Student: What is the target, and where does the binder sit?

Tutor: It is an AsnC family transcriptional regulator from Vibrio, possibly just one domain. The site spans a helix and nearby strands and loops.

Student: Here are the starting sequences.

Target: MEKVEEAGYIDGYRALLNRKKLGIQISSFTLITMGNHEEESTLPFEEFAKETEWIVMCHCISGGADYMVHLVAKDMDEFFERISSLRRIKGVSGLQSNISVKEIKSGTQMPLS

Binder, a 64-residue minibinder: DAMLIDRIRMLESFRAQLEEKLRVARSRPPTPDNRRYIRVLEEILAKVRAAYARAMAELRRRNQ

Backbone model:
């Protein structure tokens, strides 16, 4: 640990939280499509994602969609409220959501080799 | 209402996909891991079905 930190391989520490103990019952991966890619349209979405606690991960991706959002909710009613919030952001033209049913591997680890 | 109809369509899609995953999981050997997976699918499907019933009831109310 100490030698790895001194060499700069460790960028920080993060606790892995137990989702069920936090009362989170719904986890989803949502693809977002923007109507255009002008900064006027994309920057507000990106700032919303940065500031929104229930968006636990957001990436700008290649392909048919523009962003992938990992979002969480305590139940289906809250899930749809949160989906509605995303849909109402100016510039969002499409949204496709998929509920996570099984986590095979956590996404926070980096291979060292 | 466009938002309510969109929600119903999403719930129908979630329900269909979960039902198929459950059918497939139930056709496999009942290992401890598979039993846990089946239980999770059943729990999520129950939540989806309850939300669907509420959304359909609301749609019927609006059409009266």
């Amino acid at each position: 640990m100490e030698k790895v930190e001194e060499a700069g391989y460790i960028d920080g520490y993060r606790a892995l939280l137990n989702r069920k103990k936090l009362g989170i019952q719904i986890s989803s991966f949502t693809l977002i499509t923007m109507g255009n890619h002008e900064e006027e349209s994309t920057l507000p979405f990106e700032e919303f994602a940065k500031e929104t606690e229930w968006i636990v991960m957001c990436h700008c991706i290649s392909g048919g969609a523009d962003y992938m959002v990992h979002l969480v909710a305590k139940d289906m009613d809250e899930f749809f409220e949160r989906i509605s919030s995303l849909r109402r952001i100016k510039g969002v033209s499409g949204l496709q959501s998929n509920i996570s049913v099984k986590e095979i591997k956590s996404g926070t680890q980096m291979p060292l080799s | 209402d466009a938002m309510l109809i969109d929600r119903i369509r999403m719930l129908e899609s979630f329900r269909a996909q979960l039902e198929e995953k459950l059918r497939v999981a139930r056709s496999r050997p009942p290992t401890p891991d598979n039993r846990r997976y089946i239980r999770v699918l059943e729990e999520i499907l129950a939540k989806v079905r309850a939300a669907y019933a509420r959304a359909m009831a609301e749609l019927r109310r609006r059409n009266q």

How do they meet?

Tutor: The binder's first helix lies against target F80, I83 and R87 and reaches I99; its second runs past target M76, D77 and V101. All structures and outcomes here come from computational predictions, with no experiment to confirm them. Each candidate puts substitutions into the best binder so far, the template, and is compared with it.

Student: What does L41Q do? Binder L41 rests against target V101.

Tutor: It scores far below the template, and no reliable binding pose emerges. A polar amide is probably a poor replacement for leucine against a hydrophobic valine.

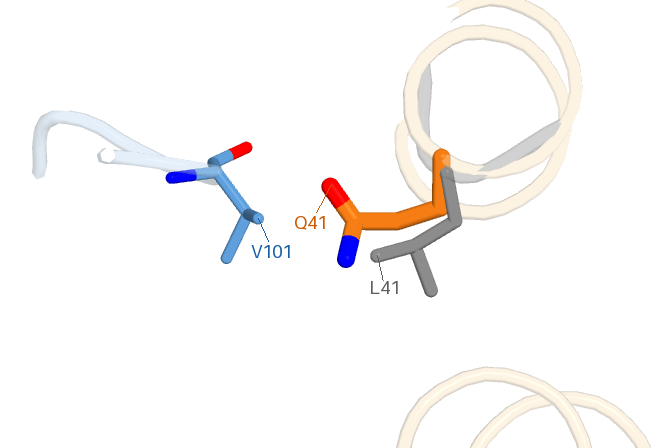
L41Q overlaid on the template's pose near target V101, with the old side chain gray, the new one orange and target residues blue. These views use one predicted model apiece and draw its polar contacts as dashes; the text goes by what most predictions agree on, which may be fewer bonds.

Student: And D6M+L11S+I44L? D6 forms a salt bridge with target R87, L11 touches target F80, and I44 meets target I99 and V101.

Tutor: This is computed to be favorable and becomes the template. M6 lies against target I83 and R87, S11 only grazes F80, and L44 keeps I99. Binder M10 also gains target F79 and L95. Broader nonpolar contact may outweigh the lost salt bridge, though no single substitution can be credited.

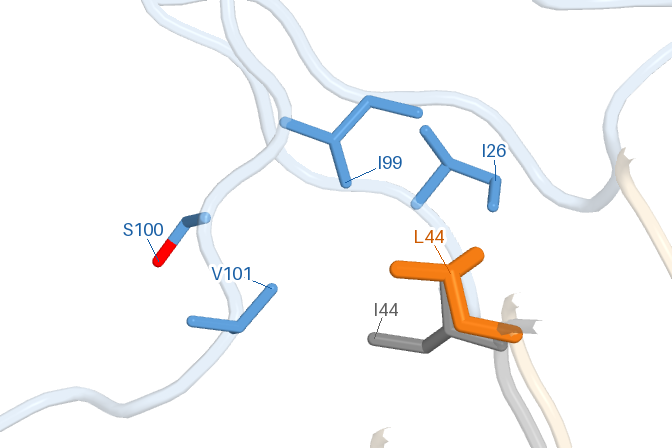
I44L with target I26, I99, S100 and V101.

Student: What about M6E+L18I+Y37T? M6 covers target I83 and R87, L18 brushes target V101, and Y37 lies on V101 and K102.

Tutor: It is a much poorer predicted binder. E6 bonds to target S84 and R87, but I18 and T37 contribute little contact, and binder M3 loses its partners. The new polar bonds seem not to repay the lost packing.

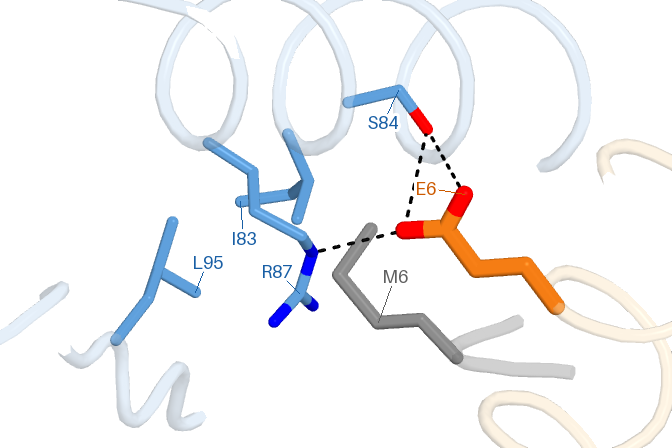
M6E with target I83, S84, R87 and L95.

Student: Take M3P+R7Q+F14R+L44I. M3 touches target S84, R87 and R88; R7, target F80; F14, target M76, F79, F80, S97 and I99; and L44, target I99.

Tutor: The combination is computed to be strongly unfavorable, with no dependable pose. Pushing arginine's charge into a largely hydrophobic pocket is a plausible cause, but it is one of four changes.

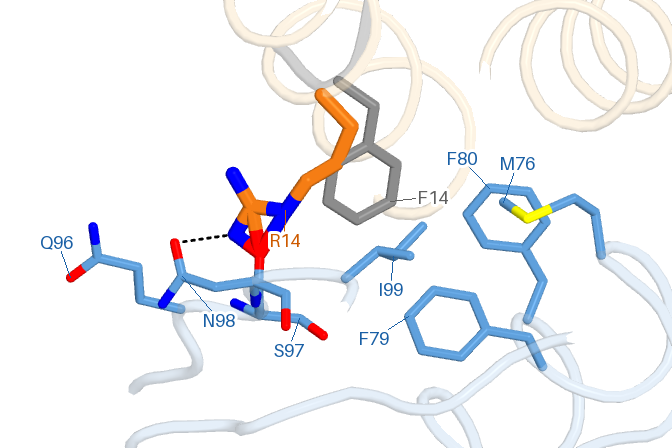
F14R with target M76, F79, F80, S97 and I99.

Student: How does R54I fare, given R54's salt bridge to target D77?

Tutor: It is expected to reduce affinity. I54 finds no lasting partner, which suggests that the charge pairing is useful.

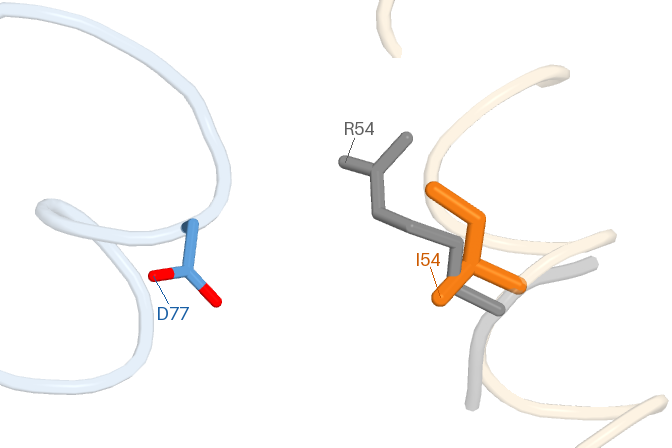
R54I with target D77.

Student: What of M10L+L44N+K47T? M10 contacts target F79, F80, I83 and L95, L44 sits on target I99, and K47 hydrogen-bonds to target Q25.

Tutor: That scores well below the template. L10 retains only target F80 and I83, N44 leaves I99, and T47 trades Q25 for M76. Thinner coverage of two hydrophobic patches may be responsible.

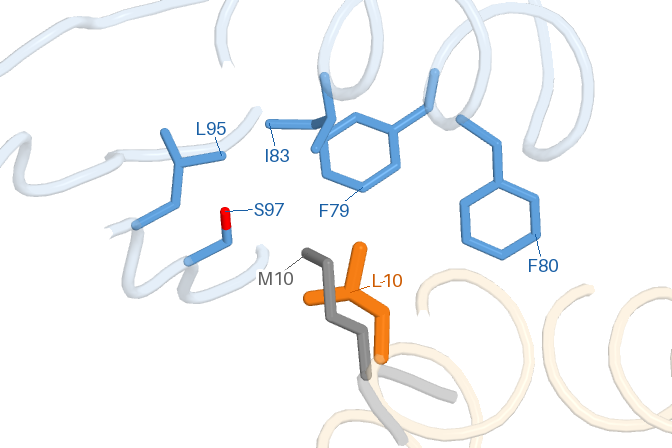
M10L with target F79, F80, I83, L95 and S97.

Student: And M3E+S11W+Y37W? M3 lies along target S84, R87 and R88, S11 skims target F80, and Y37 covers target V101 and K102.

Tutor: Predicted binding is far poorer, and the binder cannot be placed with confidence. The tryptophans might crowd the interface, but there are no contacts to check that against.

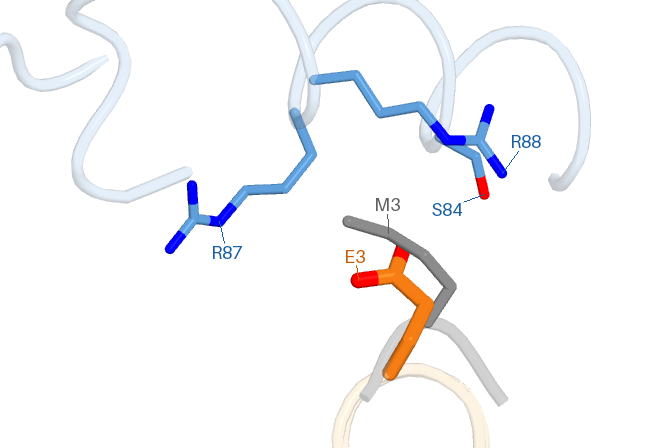
M3E overlaid on the template's pose near target S84, R87 and R88.

Student: What does L44Q do alone, where leucine meets target I99?

Tutor: It is computed to be unfavorable. Q44 hydrogen-bonds to the backbone of target Q25 and gives up I99, so hydrophobic contact appears to be worth more here than that bond.

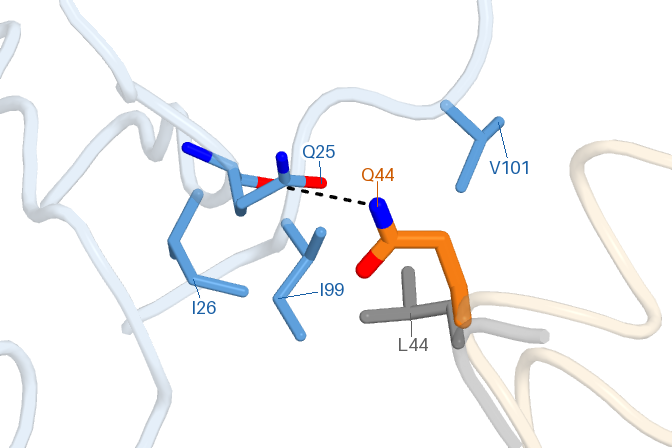
L44Q with target Q25, I26, I99 and V101.

Student: How about F14L? The ring touches target M76, F79, F80, S97 and I99.

Tutor: This candidate scores below the template. L14 reaches only target I99. Leucine is hydrophobic too, but probably too small to span the pocket.

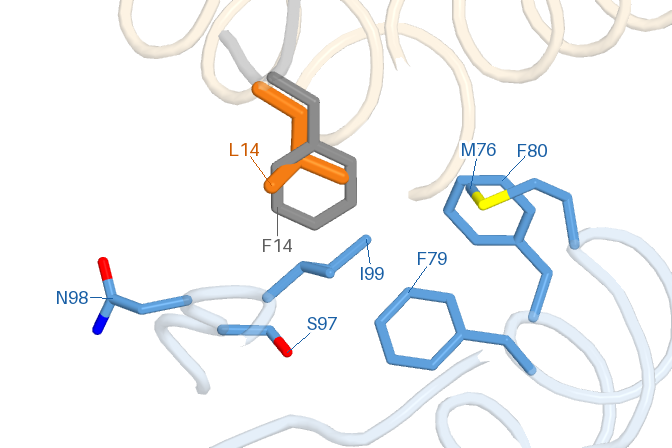
F14L with target M76, F79, F80, S97 and I99.

Student: Consider M6L+K21I+L44F. M6 rests on target I83 and R87, K21 on target V101, and L44 on target I99.

Tutor: Together they are expected to reduce affinity. F44 spreads across target I26, I99 and V101, but L6 loses I83 and I21 loses V101. Those losses could mask a gain, or the ring could fit poorly.

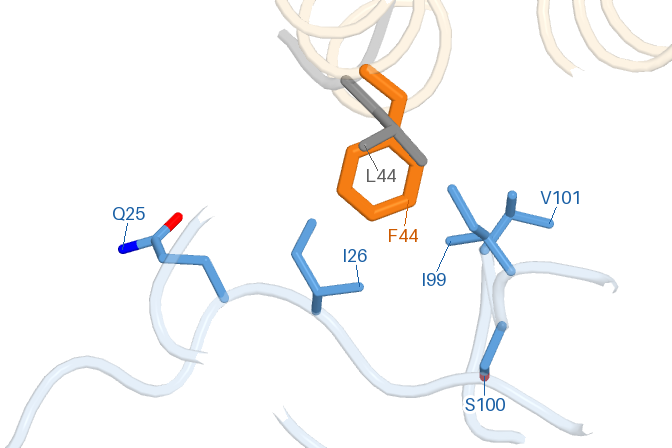
L44F with target Q25, I26, I99 and V101.

Student: And Q17I? Q17 only just reaches target N98.

Tutor: It is a poorer predicted binder. I17 makes no persistent contact, and losing so faint a touch does not readily explain the drop.

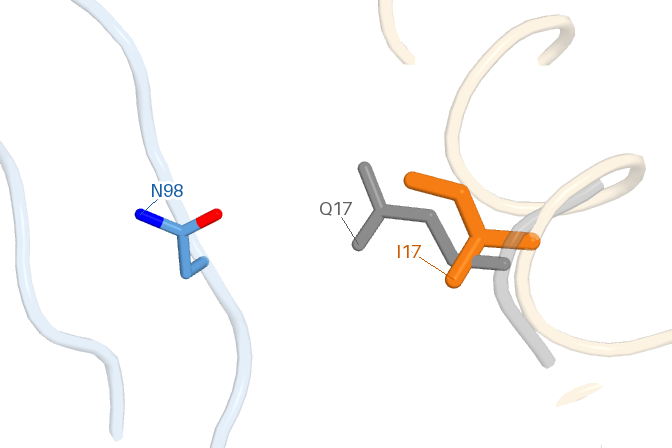
Q17I with target N98.

Student: What happens with M3A+F14D+L44V+K47R? M3 contacts target S84, R87 and R88, F14 fills the pocket by target F79, L44 meets target I99, and K47 bonds to target Q25.

Tutor: It scores far below the template and yields no trustworthy pose. Burying aspartate is likely costly, and smaller side chains at 3 and 44 may add to the loss.

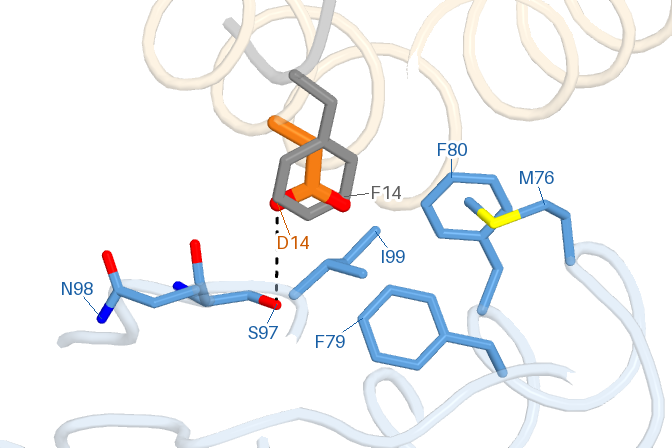
F14D with target M76, F79, F80, S97 and I99.

Student: What about M3Y alone, replacing the methionine against target S84, R87 and R88?

Tutor: It is expected to enhance affinity and is carried forward. Y3 lies against target F80, E81 and S84 and hydrogen-bonds to the E81 backbone. Binder M6 also gains target F80, and L44 gains target V101. Tyrosine likely suits this spot by offering both a ring for packing and a hydroxyl for bonding.

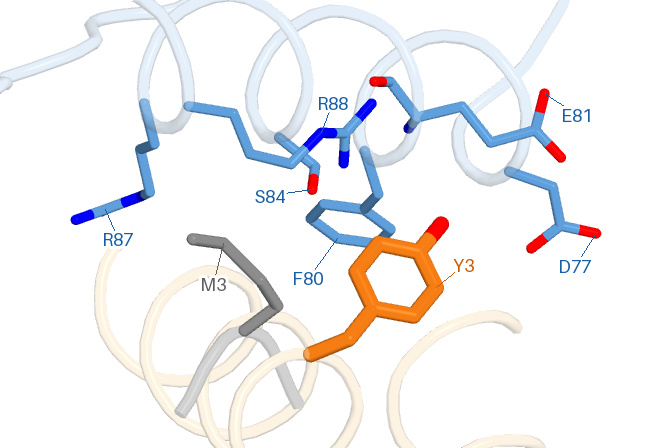
M3Y with target F80, E81, S84, R87 and R88.

Student: And Y3R+S11H+K47E? Y3 has those contacts, S11 is just within reach of target F80, and K47 now leans on target Q25.

Tutor: This is computed to be very unfavorable, leaving the pose uncertain. Removing the tyrosine may matter, but its effect cannot be separated from the others.

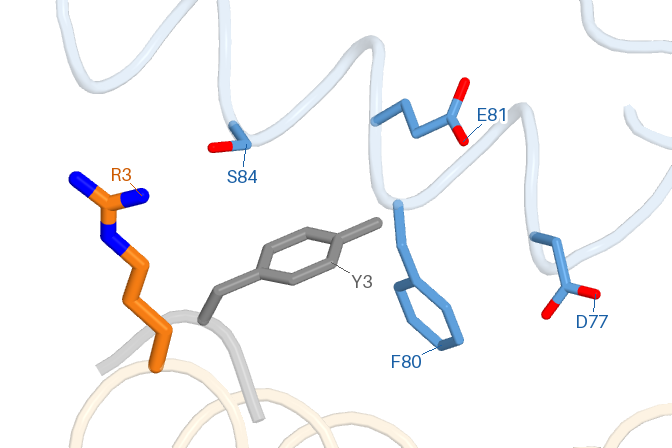
Y3R overlaid on the template's pose near target D77, F80, E81 and S84.

Student: How does M6D+R7Q+Y37R+V40L do? M6 touches target F80, I83 and R87; R7, target F80; Y37, target V101 and K102; and V40 grazes V101.

Tutor: It is a far poorer predicted binder, without a credible pose. Aspartate would remove nonpolar contact, though the starting binder tolerates it, and R37 might repel target K102.

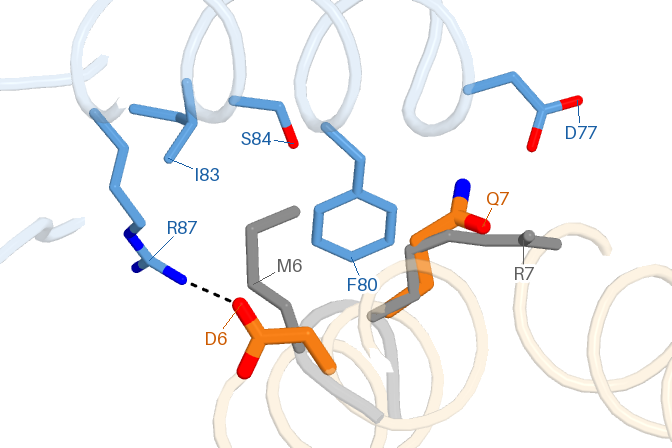
M6D and R7Q with target F80, I83, S84 and R87.

Student: Take Y3M+V40D+K47M. Y3 engages target F80, E81 and S84, V40 brushes target V101, and K47 contacts target Q25.

Tutor: The candidate scores below the template. M3 returns to target S84, R87 and R88, D40 faintly touches target K20, and M47 keeps Q25. Undoing the tyrosine's gain probably contributes, and D40 may too.

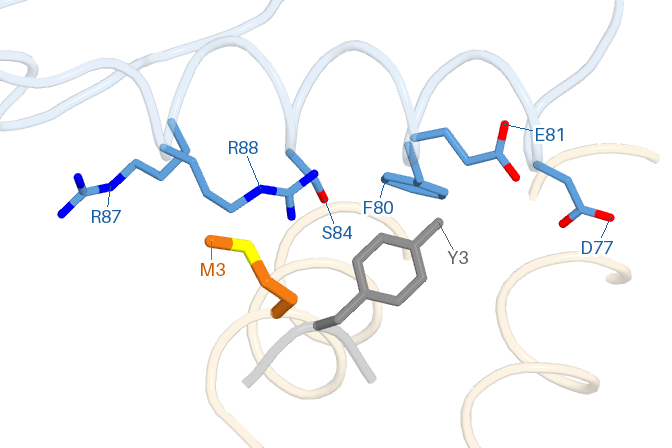
Y3M with target F80, E81, S84, R87 and R88.

Student: What of R7K+R15I+Y37H+K47M? R7 lies on target F80, R15 has no regular partner, Y37 covers target V101 and K102, and K47 meets target Q25.

Tutor: This set scores above the template and replaces it. K7 and H37 preserve the old contacts, I15 stays off the target, and M47 adds target I26. That nonpolar contact may help, but K47M also appears in the previous candidate, and its own effect remains unknown.

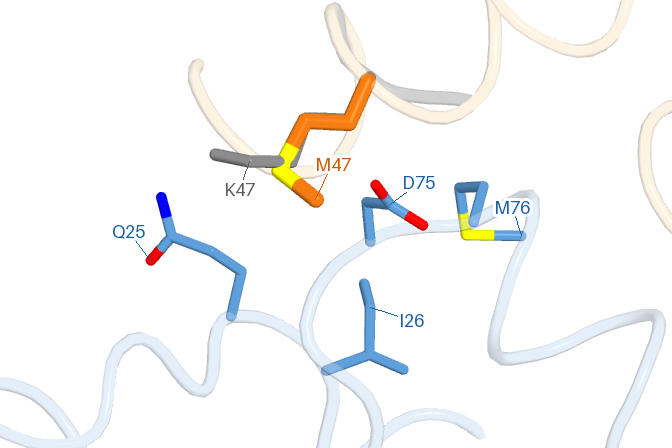
K47M with target Q25, I26, D75 and M76.

Student: And S11L+Q17N+H37G+L44K? S11 skims target F80, Q17 skims target N98, H37 rests on target V101 and K102, and L44 on target I99 and V101.

Tutor: These are expected to reduce affinity sharply. L11 packs against target F80, but N17 and G37 lack stable contacts, and K44 turns to the backbone of target Q25. As with L44Q, uncovering target I99 probably hurts, and glycine may also weaken the helix.

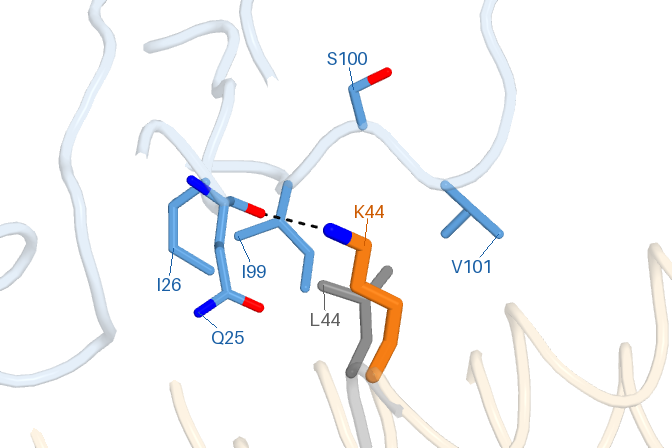
L44K with target Q25, I26, I99 and V101.

Student: What about Y3E+K7Q+L44A? Y3 contacts target F80, S84 and the E81 backbone, K7 touches target F80, and L44 covers target I99 and V101.

Tutor: It is computed to be highly unfavorable. E3 forms a salt bridge with target R88 and Q7 keeps F80, but A44 loses its hold on the target. One charge pair apparently cannot replace the packing lost at both positions.

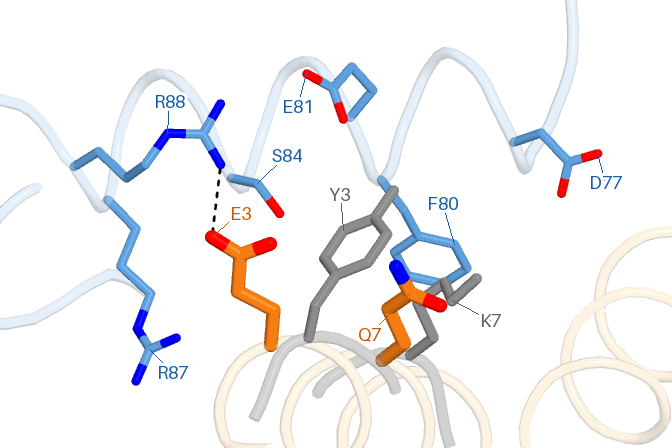
Y3E and K7Q with target F80, E81, S84, R87 and R88.

Student: Which design is best overall?

Tutor: The one carrying M3Y+D6M+R7K+L11S+R15I+Y37H+I44L+K47M relative to the start. It scores far above the starting binder, with a confidently predicted interface.

Final binder: DAYLIMKIRMSESFIAQLEEKLRVARSRPPTPDNRRHIRVLEELLAMVRAAYARAMAELRRRNQ

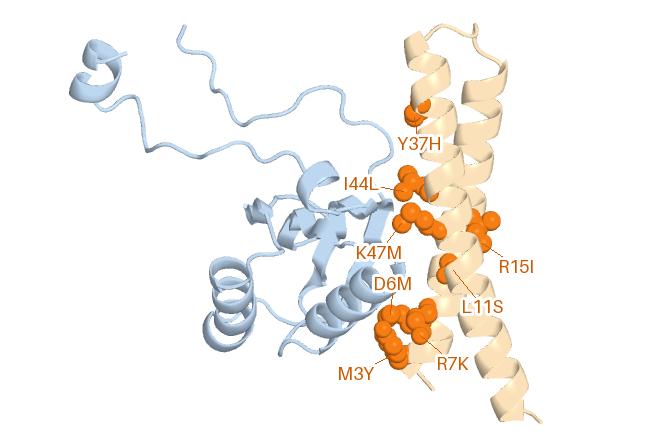
The final complex, with the target pale blue, the binder pale orange and side chains that differ from the start as orange spheres.

Student: So what does this target want from a binder?

Tutor: The predictions favor broad hydrophobic coverage with a few polar anchors. On the binder's first helix, that means tyrosine at 3, packing against target F80 and bonding to the E81 backbone, and phenylalanine at 14, spanning target M76, F79 and I99. Methionines at 6 and 10 cover target F80 and I83, though their support comes only from combined substitutions.

On the second helix, they favor leucines at 41 and 44 against target V101 and I99, and arginine at 54 to pair with target D77. In the best design, binder V48 and A51 also meet target M76, binder M47 reaches target I26, and binder D33 and H37 engage target K102.

They argue against shrinking binder F14, putting polar side chains at 41 or 44, removing the charge at 54, or giving up hydrophobic packing merely to gain a hydrogen bond or salt bridge.